Target, bacterial pseudouridylate synthase: MTIDYLHPQEEFLRTLDIKTLLPQQPPFVMVGKLTFFDARKAITETLVSAENIFTNAGTFSASGLIENIAQTCAVRIGYVNQYVLQRGIQIGFIGAIRNLDIYRLAKVGERITTIVEVMEEVFGMTLAKAQVVCDEEVLVTAEMKIAVKEEERK

Starting minibinder: VRERLYLDKKGRPRLLLVAPLPAADGESKYVYVLLMVLLDPEKYPDGEIEVLAHIMALVDKNGKVKVYMEIVAPSYKKDPKDVVREALAQ

Modelled complex:
Amino acid sequence: MTIDYLHPQEEFLRTLDIKTLLPQQPPFVMVGKLTFFDARKAITETLVSAENIFTNAGTFSASGLIENIAQTCAVRIGYVNQYVLQRGIQIGFIGAIRNLDIYRLAKVGERITTIVEVMEEVFGMTLAKAQVVCDEEVLVTAEMKIAVKEEERK
Amino acid sequence: VRERLYLDKKGRPRLLLVAPLPAADGESKYVYVLLMVLLDPEKYPDGEIEVLAHIMALVDKNGKVKVYMEIVAPSYKKDPKDVVREALAQ
């Protein structure tokens, strides 16, 4: 079986351990599986767990949703670096958020789908649109300004 | 998760998020800090929020801070370990 890393199938993406695509470690991981990747877009799928640090009384907080979006952006960068460019891990971080709308929060047991789409890339800065969806209901929309910082290995 | 909304010295709303979680050794705690500020809507009509600090750390029983990941905005100019300690003190 030959894998086109530029146009991967969902089945391949789901085999990846998402922690290998991120600098974060448990308990700070807020994304579950990478389910889609292409040159402009990535999609993650995450089951909201009662054990998550951002879950209070059955509800996944606004800060958890923001972190879920940030880590979806980071997963896309991690995938590109590992499978497309085959170089060291770079850390993507959110420097700014704009047009943030939170329509409702996610609840324990819900499976959220987070979609990020790169709109512009200039001088190591990326503007991305993001949305979080549950059962076709939009929970969050936002725009993110993402910068990349090379991780020092030890 | 603790959430604190307050105004900075320029009157801009800040949101500080702190999530301390016990580590497996029973003595240390993981700490997540996210500090954001709403920028002046006259200059940023799209409601831009700047991330001042985004930190993931481990704090041992003696208060020693080990930072796993830290981003501190140039405009904020704070030592990440001090940010963690100040966040926990609140």
């Amino acid at each position: 079986m030959t894998i086109d890393y530029l146009h991967p199938q969902e089945e391949f993406l789901r085999t990846l351990d998402i922690k290998t695509l991120l600098p974060q470690q448990p308990p700070f991981v807020m994304v579950g599986k990478l389910t889609f990747f292409d040159a402009r877009k990535a999609i993650t799928e995450t089951l909201v767990s009662a054990e998550n640090i951002f879950t209070n009384a059955g509800t996944f907080s606004a800060s958890g949703l923001i972190e879920n979006i940030a880590q979806t952006c980071a997963v896309r960068i991690g995938y590109v670096n590992q499978y497309v460019l085959q170089r060291g891990i770079q850390i993507g971080f959110i420097g700014a958020i704009r047009n943030l709308d939170i329509y409702r929060l996610a609840k324990v047991g819900e499976r959220i789908t987070t979609i990020v789409e790169v709109m512009e890339e200039v001088f190591g800065m990326t503007l991305a649109k993001a949305q979080v969806v549950c059962d076709e209901e939009v929970l969050v929309t936002a725009e993110m300004k993402i910068a990349v910082k090379e991780e020092e290995r030890k | 998760v603790r959430e604190r909304l307050y105004l900075d010295k320029k009157g801009r709303p800040r949101l500080l998020l702190v999530a301390p979680l016990p580590a497996a050794d029973g003595e240390s705690k993981y700490v997540y800090v996210l500090l954001m500020v709403l920028l002046d809507p006259e200059k940023y009509p799209d409601g831009e929020i700047e991330v001042l600090a985004h930190i993931m750390a481990l704090v041992d029983k003696n208060g020693k801070v080990k930072v796993y990941m830290e981003i501190v905005a140039p405009s904020y100019k704070k030592d990440p370990k001090d940010v963690v300690r100040e966040a926990l003190a609140q």

All structures and binding effects reported here were computed, and none was measured.

## Mutant 1: L21Y

The L21Y variant was predicted to bind about as well as the starting sequence. Like leucine, the tyrosine on binder strand 2 rested against target loop residues P27 and I53. It added a hydrogen bond to the target's E51 backbone without evident benefit and was not kept.

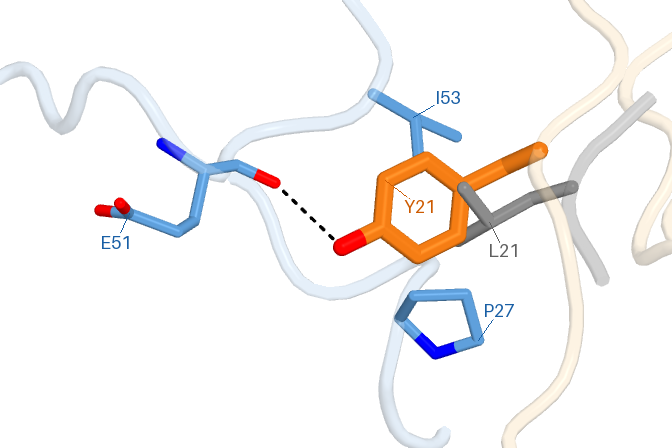
L21Y beside target P27, E51 and I53, with the old side chain gray, the new one orange and target residues blue. Dashes in these pictures mark polar contacts in a single prediction; the text goes by what most predictions agree on, which may be fewer bonds.

## Mutant 2: I49W

Carrying I49W, the binder improved in predicted binding. This strand 4 position kept its backbone hydrogen bond to target I97 but stopped packing against it. Binder M36 now met I97, and binder A19 met target F54, so the benefit may have come from repacking elsewhere. This mutant became the parent sequence.

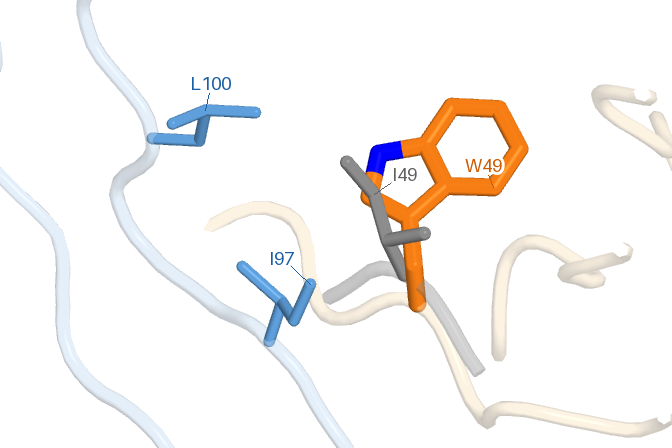
I49W with target I97 and L100.

## Mutant 3: Y30E

Y30E, on binder strand 3, disfavored binding in the model. Glutamate still touched target P27 and F28, but a charged group probably suited these nonpolar rings less well than tyrosine's aromatic face. The substitution was dropped.

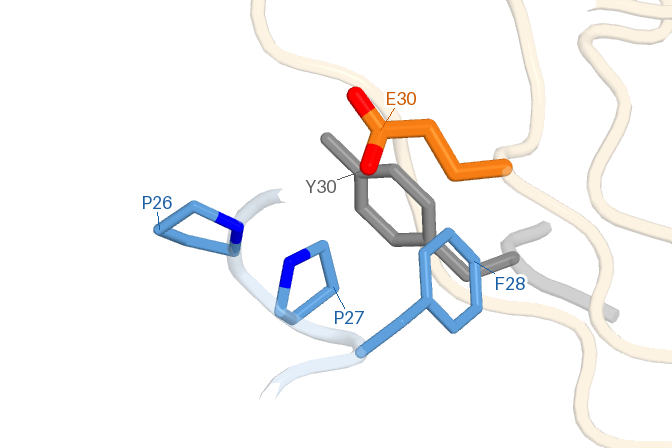
Y30E with target P26, P27 and F28.

## Mutant 4: M69Q

The computed effect of M69Q on binding was neutral. On binder strand 5, methionine's packing against target Q24 gave way to a hydrogen bond with the same residue, apparently an even trade. The parent sequence kept M69.

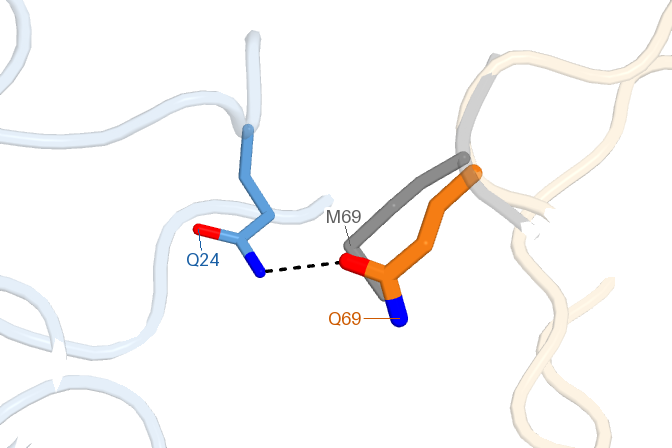
M69Q next to target Q24.

## Mutant 5: V51N

The V51N variant was predicted to bind worse than the parent sequence. On binder strand 4, asparagine preserved valine's contacts with target I94 and G95, including the backbone pairing with G95, and added a hydrogen bond to the I94 backbone. That bond may not have repaid the cost of burying an amide and losing valine's preference for strands. Valine stayed.

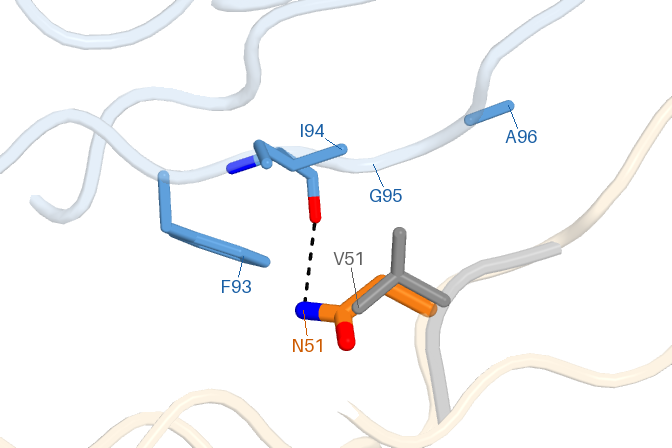
V51N along target F93, I94, G95 and A96.

## Mutant 6: Y30V

With Y30V, modelled binding was impaired relative to the parent sequence. Valine remained against target P27 and F28, but presumably covered them less fully than tyrosine, suggesting that nonpolar character alone was insufficient. It was not carried forward.

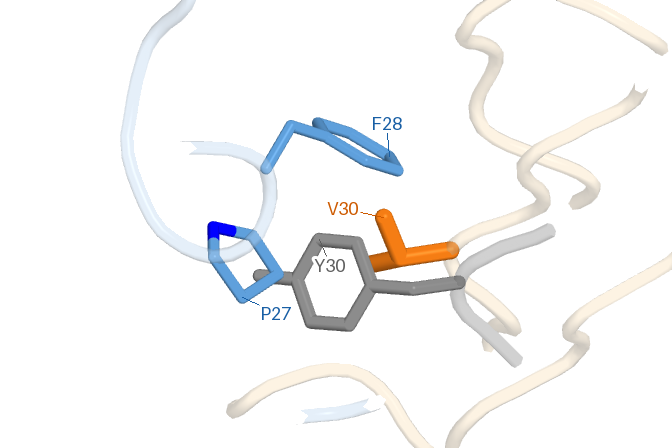
Y30V with target P27 and F28.

## Mutant 7: Y32T

Y32T, on binder strand 3, was computed to disfavor binding. Tyrosine had lain against target F28, F54 and E67 and hydrogen-bonded to E67. Threonine reached only F54, so lost aromatic packing and the missing bond were the likely costs. Y32 was retained.

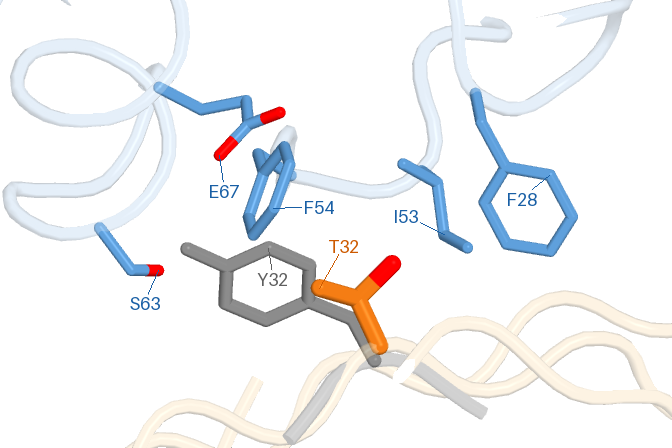
Y32T among target F28, F54 and E67.

## Mutant 8: I71S

The predicted effect of I71S on binding was favorable. Serine on binder strand 5 still touched target F93, while binder V1, H54 and M69 gained contacts with target S61, I94 and P23, respectively. Replacing a bulky nonpolar side chain with a compact polar one may have let the binder settle more closely. I71S joined I49W in the parent sequence.

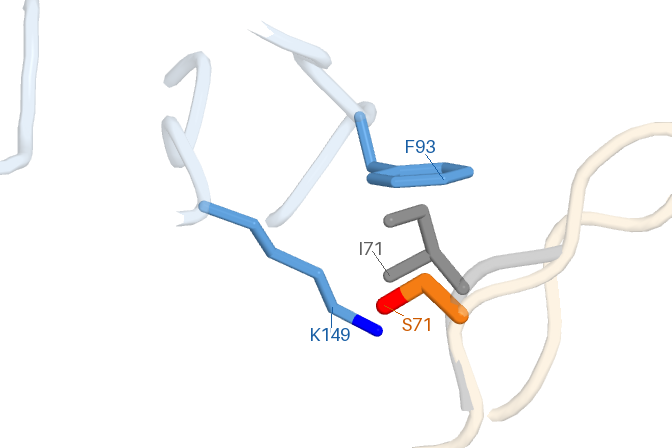
I71S near target F93 and K149.

## Mutant 9: Y30S

The Y30S variant was predicted to bind far worse than the parent sequence. Serine still contacted target P27 and F28, but binder Y68 lost its contact with F28. As the smallest replacement tried here, serine probably left these rings most exposed. It was discarded.

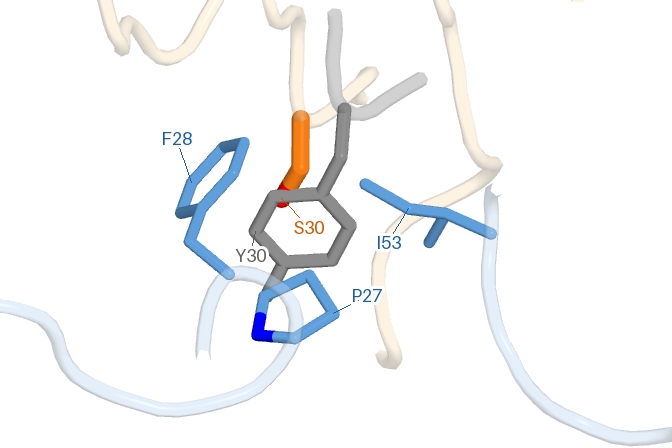
Y30S with target P27, F28 and I53.

## Mutant 10: L21Y

Carrying L21Y, now alongside I49W and I71S, the binder had weaker predicted binding than the parent sequence. Tyrosine touched target I53 but lost P27, and this time made no hydrogen bond to target E51. Binder Y32 also left target F28, and binder G47 lost its backbone bond to target N99. Tolerance of the larger ring seemed to depend on the surrounding sequence, and L21 stayed.

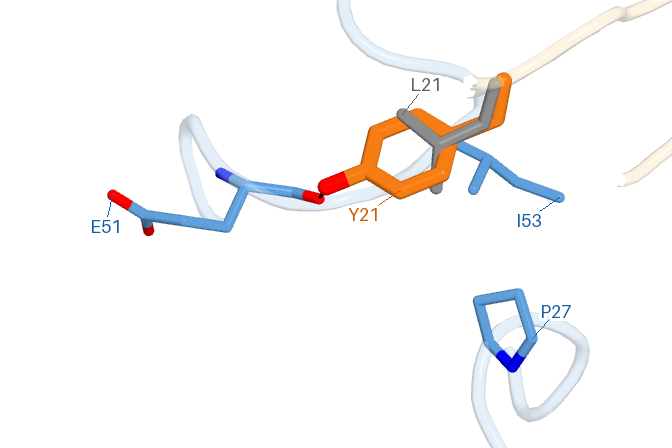
L21Y with target P27, E51 and I53.

## Mutant 11: M69Y

M69Y had a neutral influence on modelled binding. Tyrosine lay against target P23, Q24 and F93, as methionine did in the parent sequence, so the ring apparently offered nothing extra. It was not adopted.

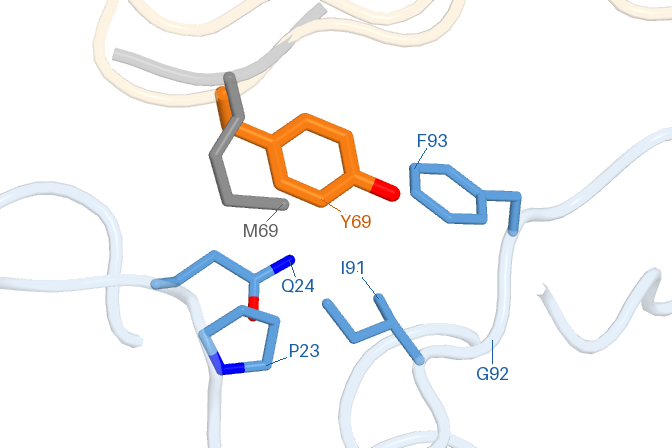
M69Y among target P23, Q24 and F93.

## Mutant 12: L17S

The computed effect of L17S on binding was strongly favorable. Leucine on binder strand 2 had pressed against target S63, whereas serine only grazed it. Binder E3, on strand 1, now hydrogen-bonded to target S61 and the backbone of A62 and S63. Removing leucine plausibly opened access to this helix start, where exposed backbone amides generally suit a carboxylate. L17S entered the parent sequence.

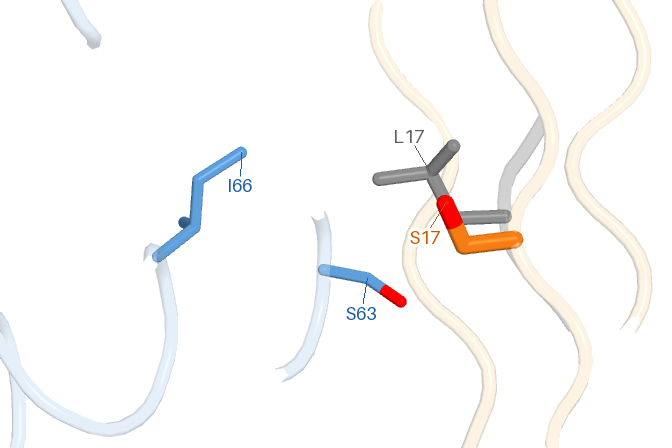
L17S beside target S63 and I66.

## Mutant 13: Y68L

The Y68L variant was expected to bind about as well as the parent sequence. Tyrosine on binder strand 5 had rested against target F28, which leucine hardly reached. That contact therefore seemed dispensable, although the parent sequence kept Y68.

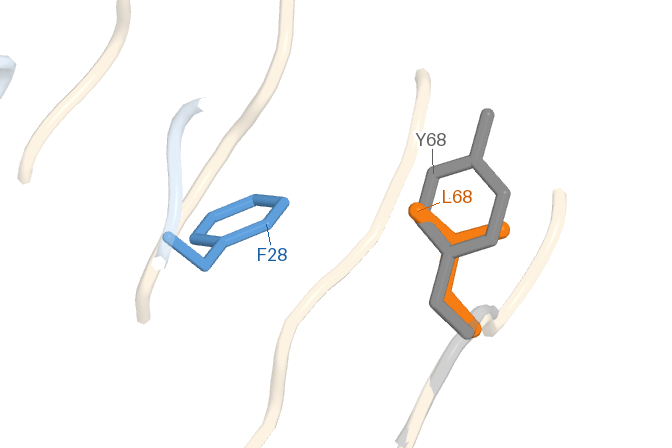
Y68L near target F28.

## Mutant 14: A57Q

With A57Q, the binder fell behind the parent sequence in predicted binding. Neither side chain at this strand 4 position made much contact with target F28, so local contacts did not explain the result. Binder A19 lost target I53 and F54, and binder V1 shifted from target S61 to I53, suggesting an indirect disturbance. Alanine stayed.

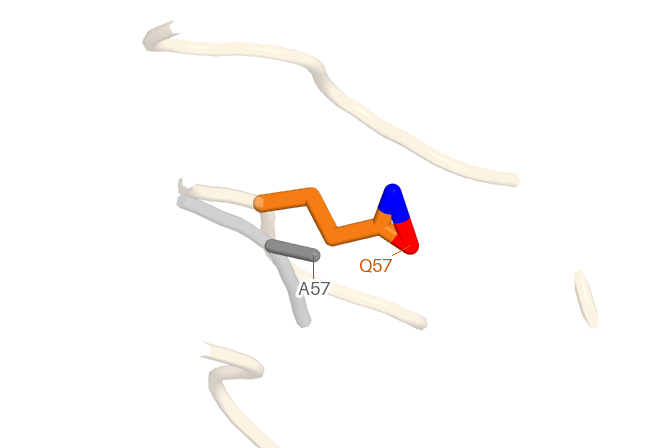
A57Q, with no target residue close enough to be drawn.

## Mutant 15: S71N

S71N had a neutral influence on computed binding. Asparagine touched target F93 as serine had, consistent with this position accepting either compact polar side chain. The parent sequence kept serine.

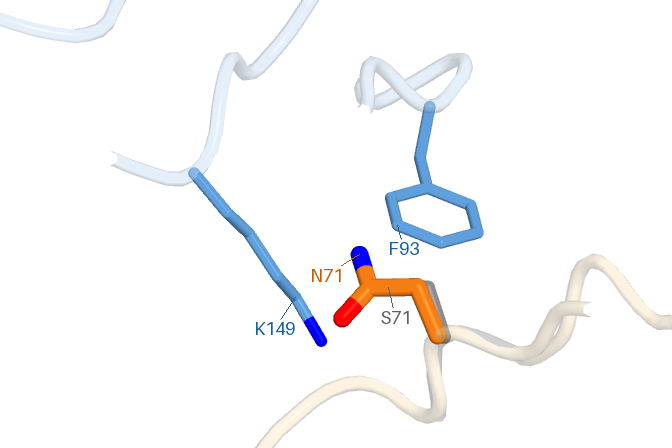
S71N near target F93 and K149.

## Mutant 16: P20E

The predicted effect of P20E on binding was neutral. Proline and glutamate on binder strand 2 both only brushed target I53, probably leaving little to gain or lose. The substitution was not kept.

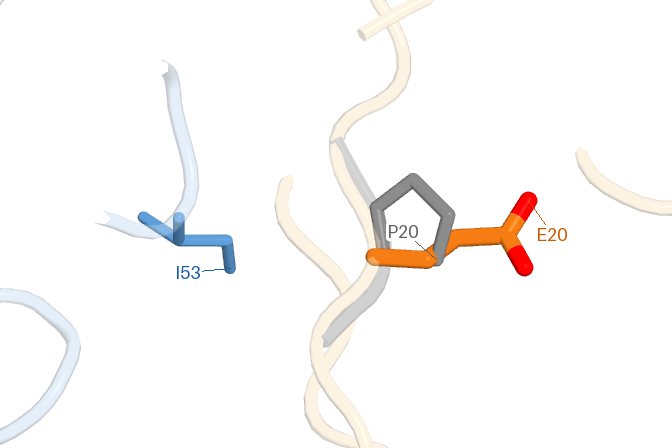
P20E beside target I53.

## Final sequence

The best design carried L17S, I49W and I71S. It was predicted to bind far better than the starting sequence, and its interface was modelled with confidence.

Final minibinder: VRERLYLDKKGRPRLLSVAPLPAADGESKYVYVLLMVLLDPEKYPDGEWEVLAHIMALVDKNGKVKVYMESVAPSYKKDPKDVVREALAQ

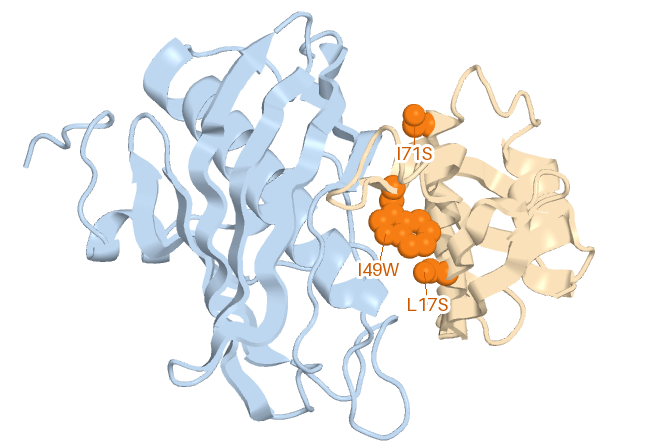
The whole final complex, with the target pale blue, the binder pale orange and the side chains that differ from the start as orange spheres.

## What the predictions favored

The predictions favored a binder strand paired with the target's I94 to N99 stretch. Binder G47, W49 and V51 made backbone hydrogen bonds to target N99, I97 and G95, respectively, while binder H54 bonded to target E67 and the I94 backbone. Tryptophan was preferred to isoleucine at binder position 49, and valine to asparagine at 51.

The target's nonpolar loop patch of P27, F28, I53 and F54 was best served by leucine at binder position 21 and tyrosines at 30 and 32, the latter also bonding to target E67. Elsewhere, compact polar residues did better: serine or asparagine at binder position 71, and especially serine at 17, which appeared to make room for binder E3 at target S61 to S63.

Binder positions 20, 68 and 69 tolerated the substitutions tried. The predictions argued against smaller or charged replacements for binder Y30, shortening Y32, and enlarging L21 or A57. An added hydrogen bond at the substituted residue was not enough by itself to improve predicted binding.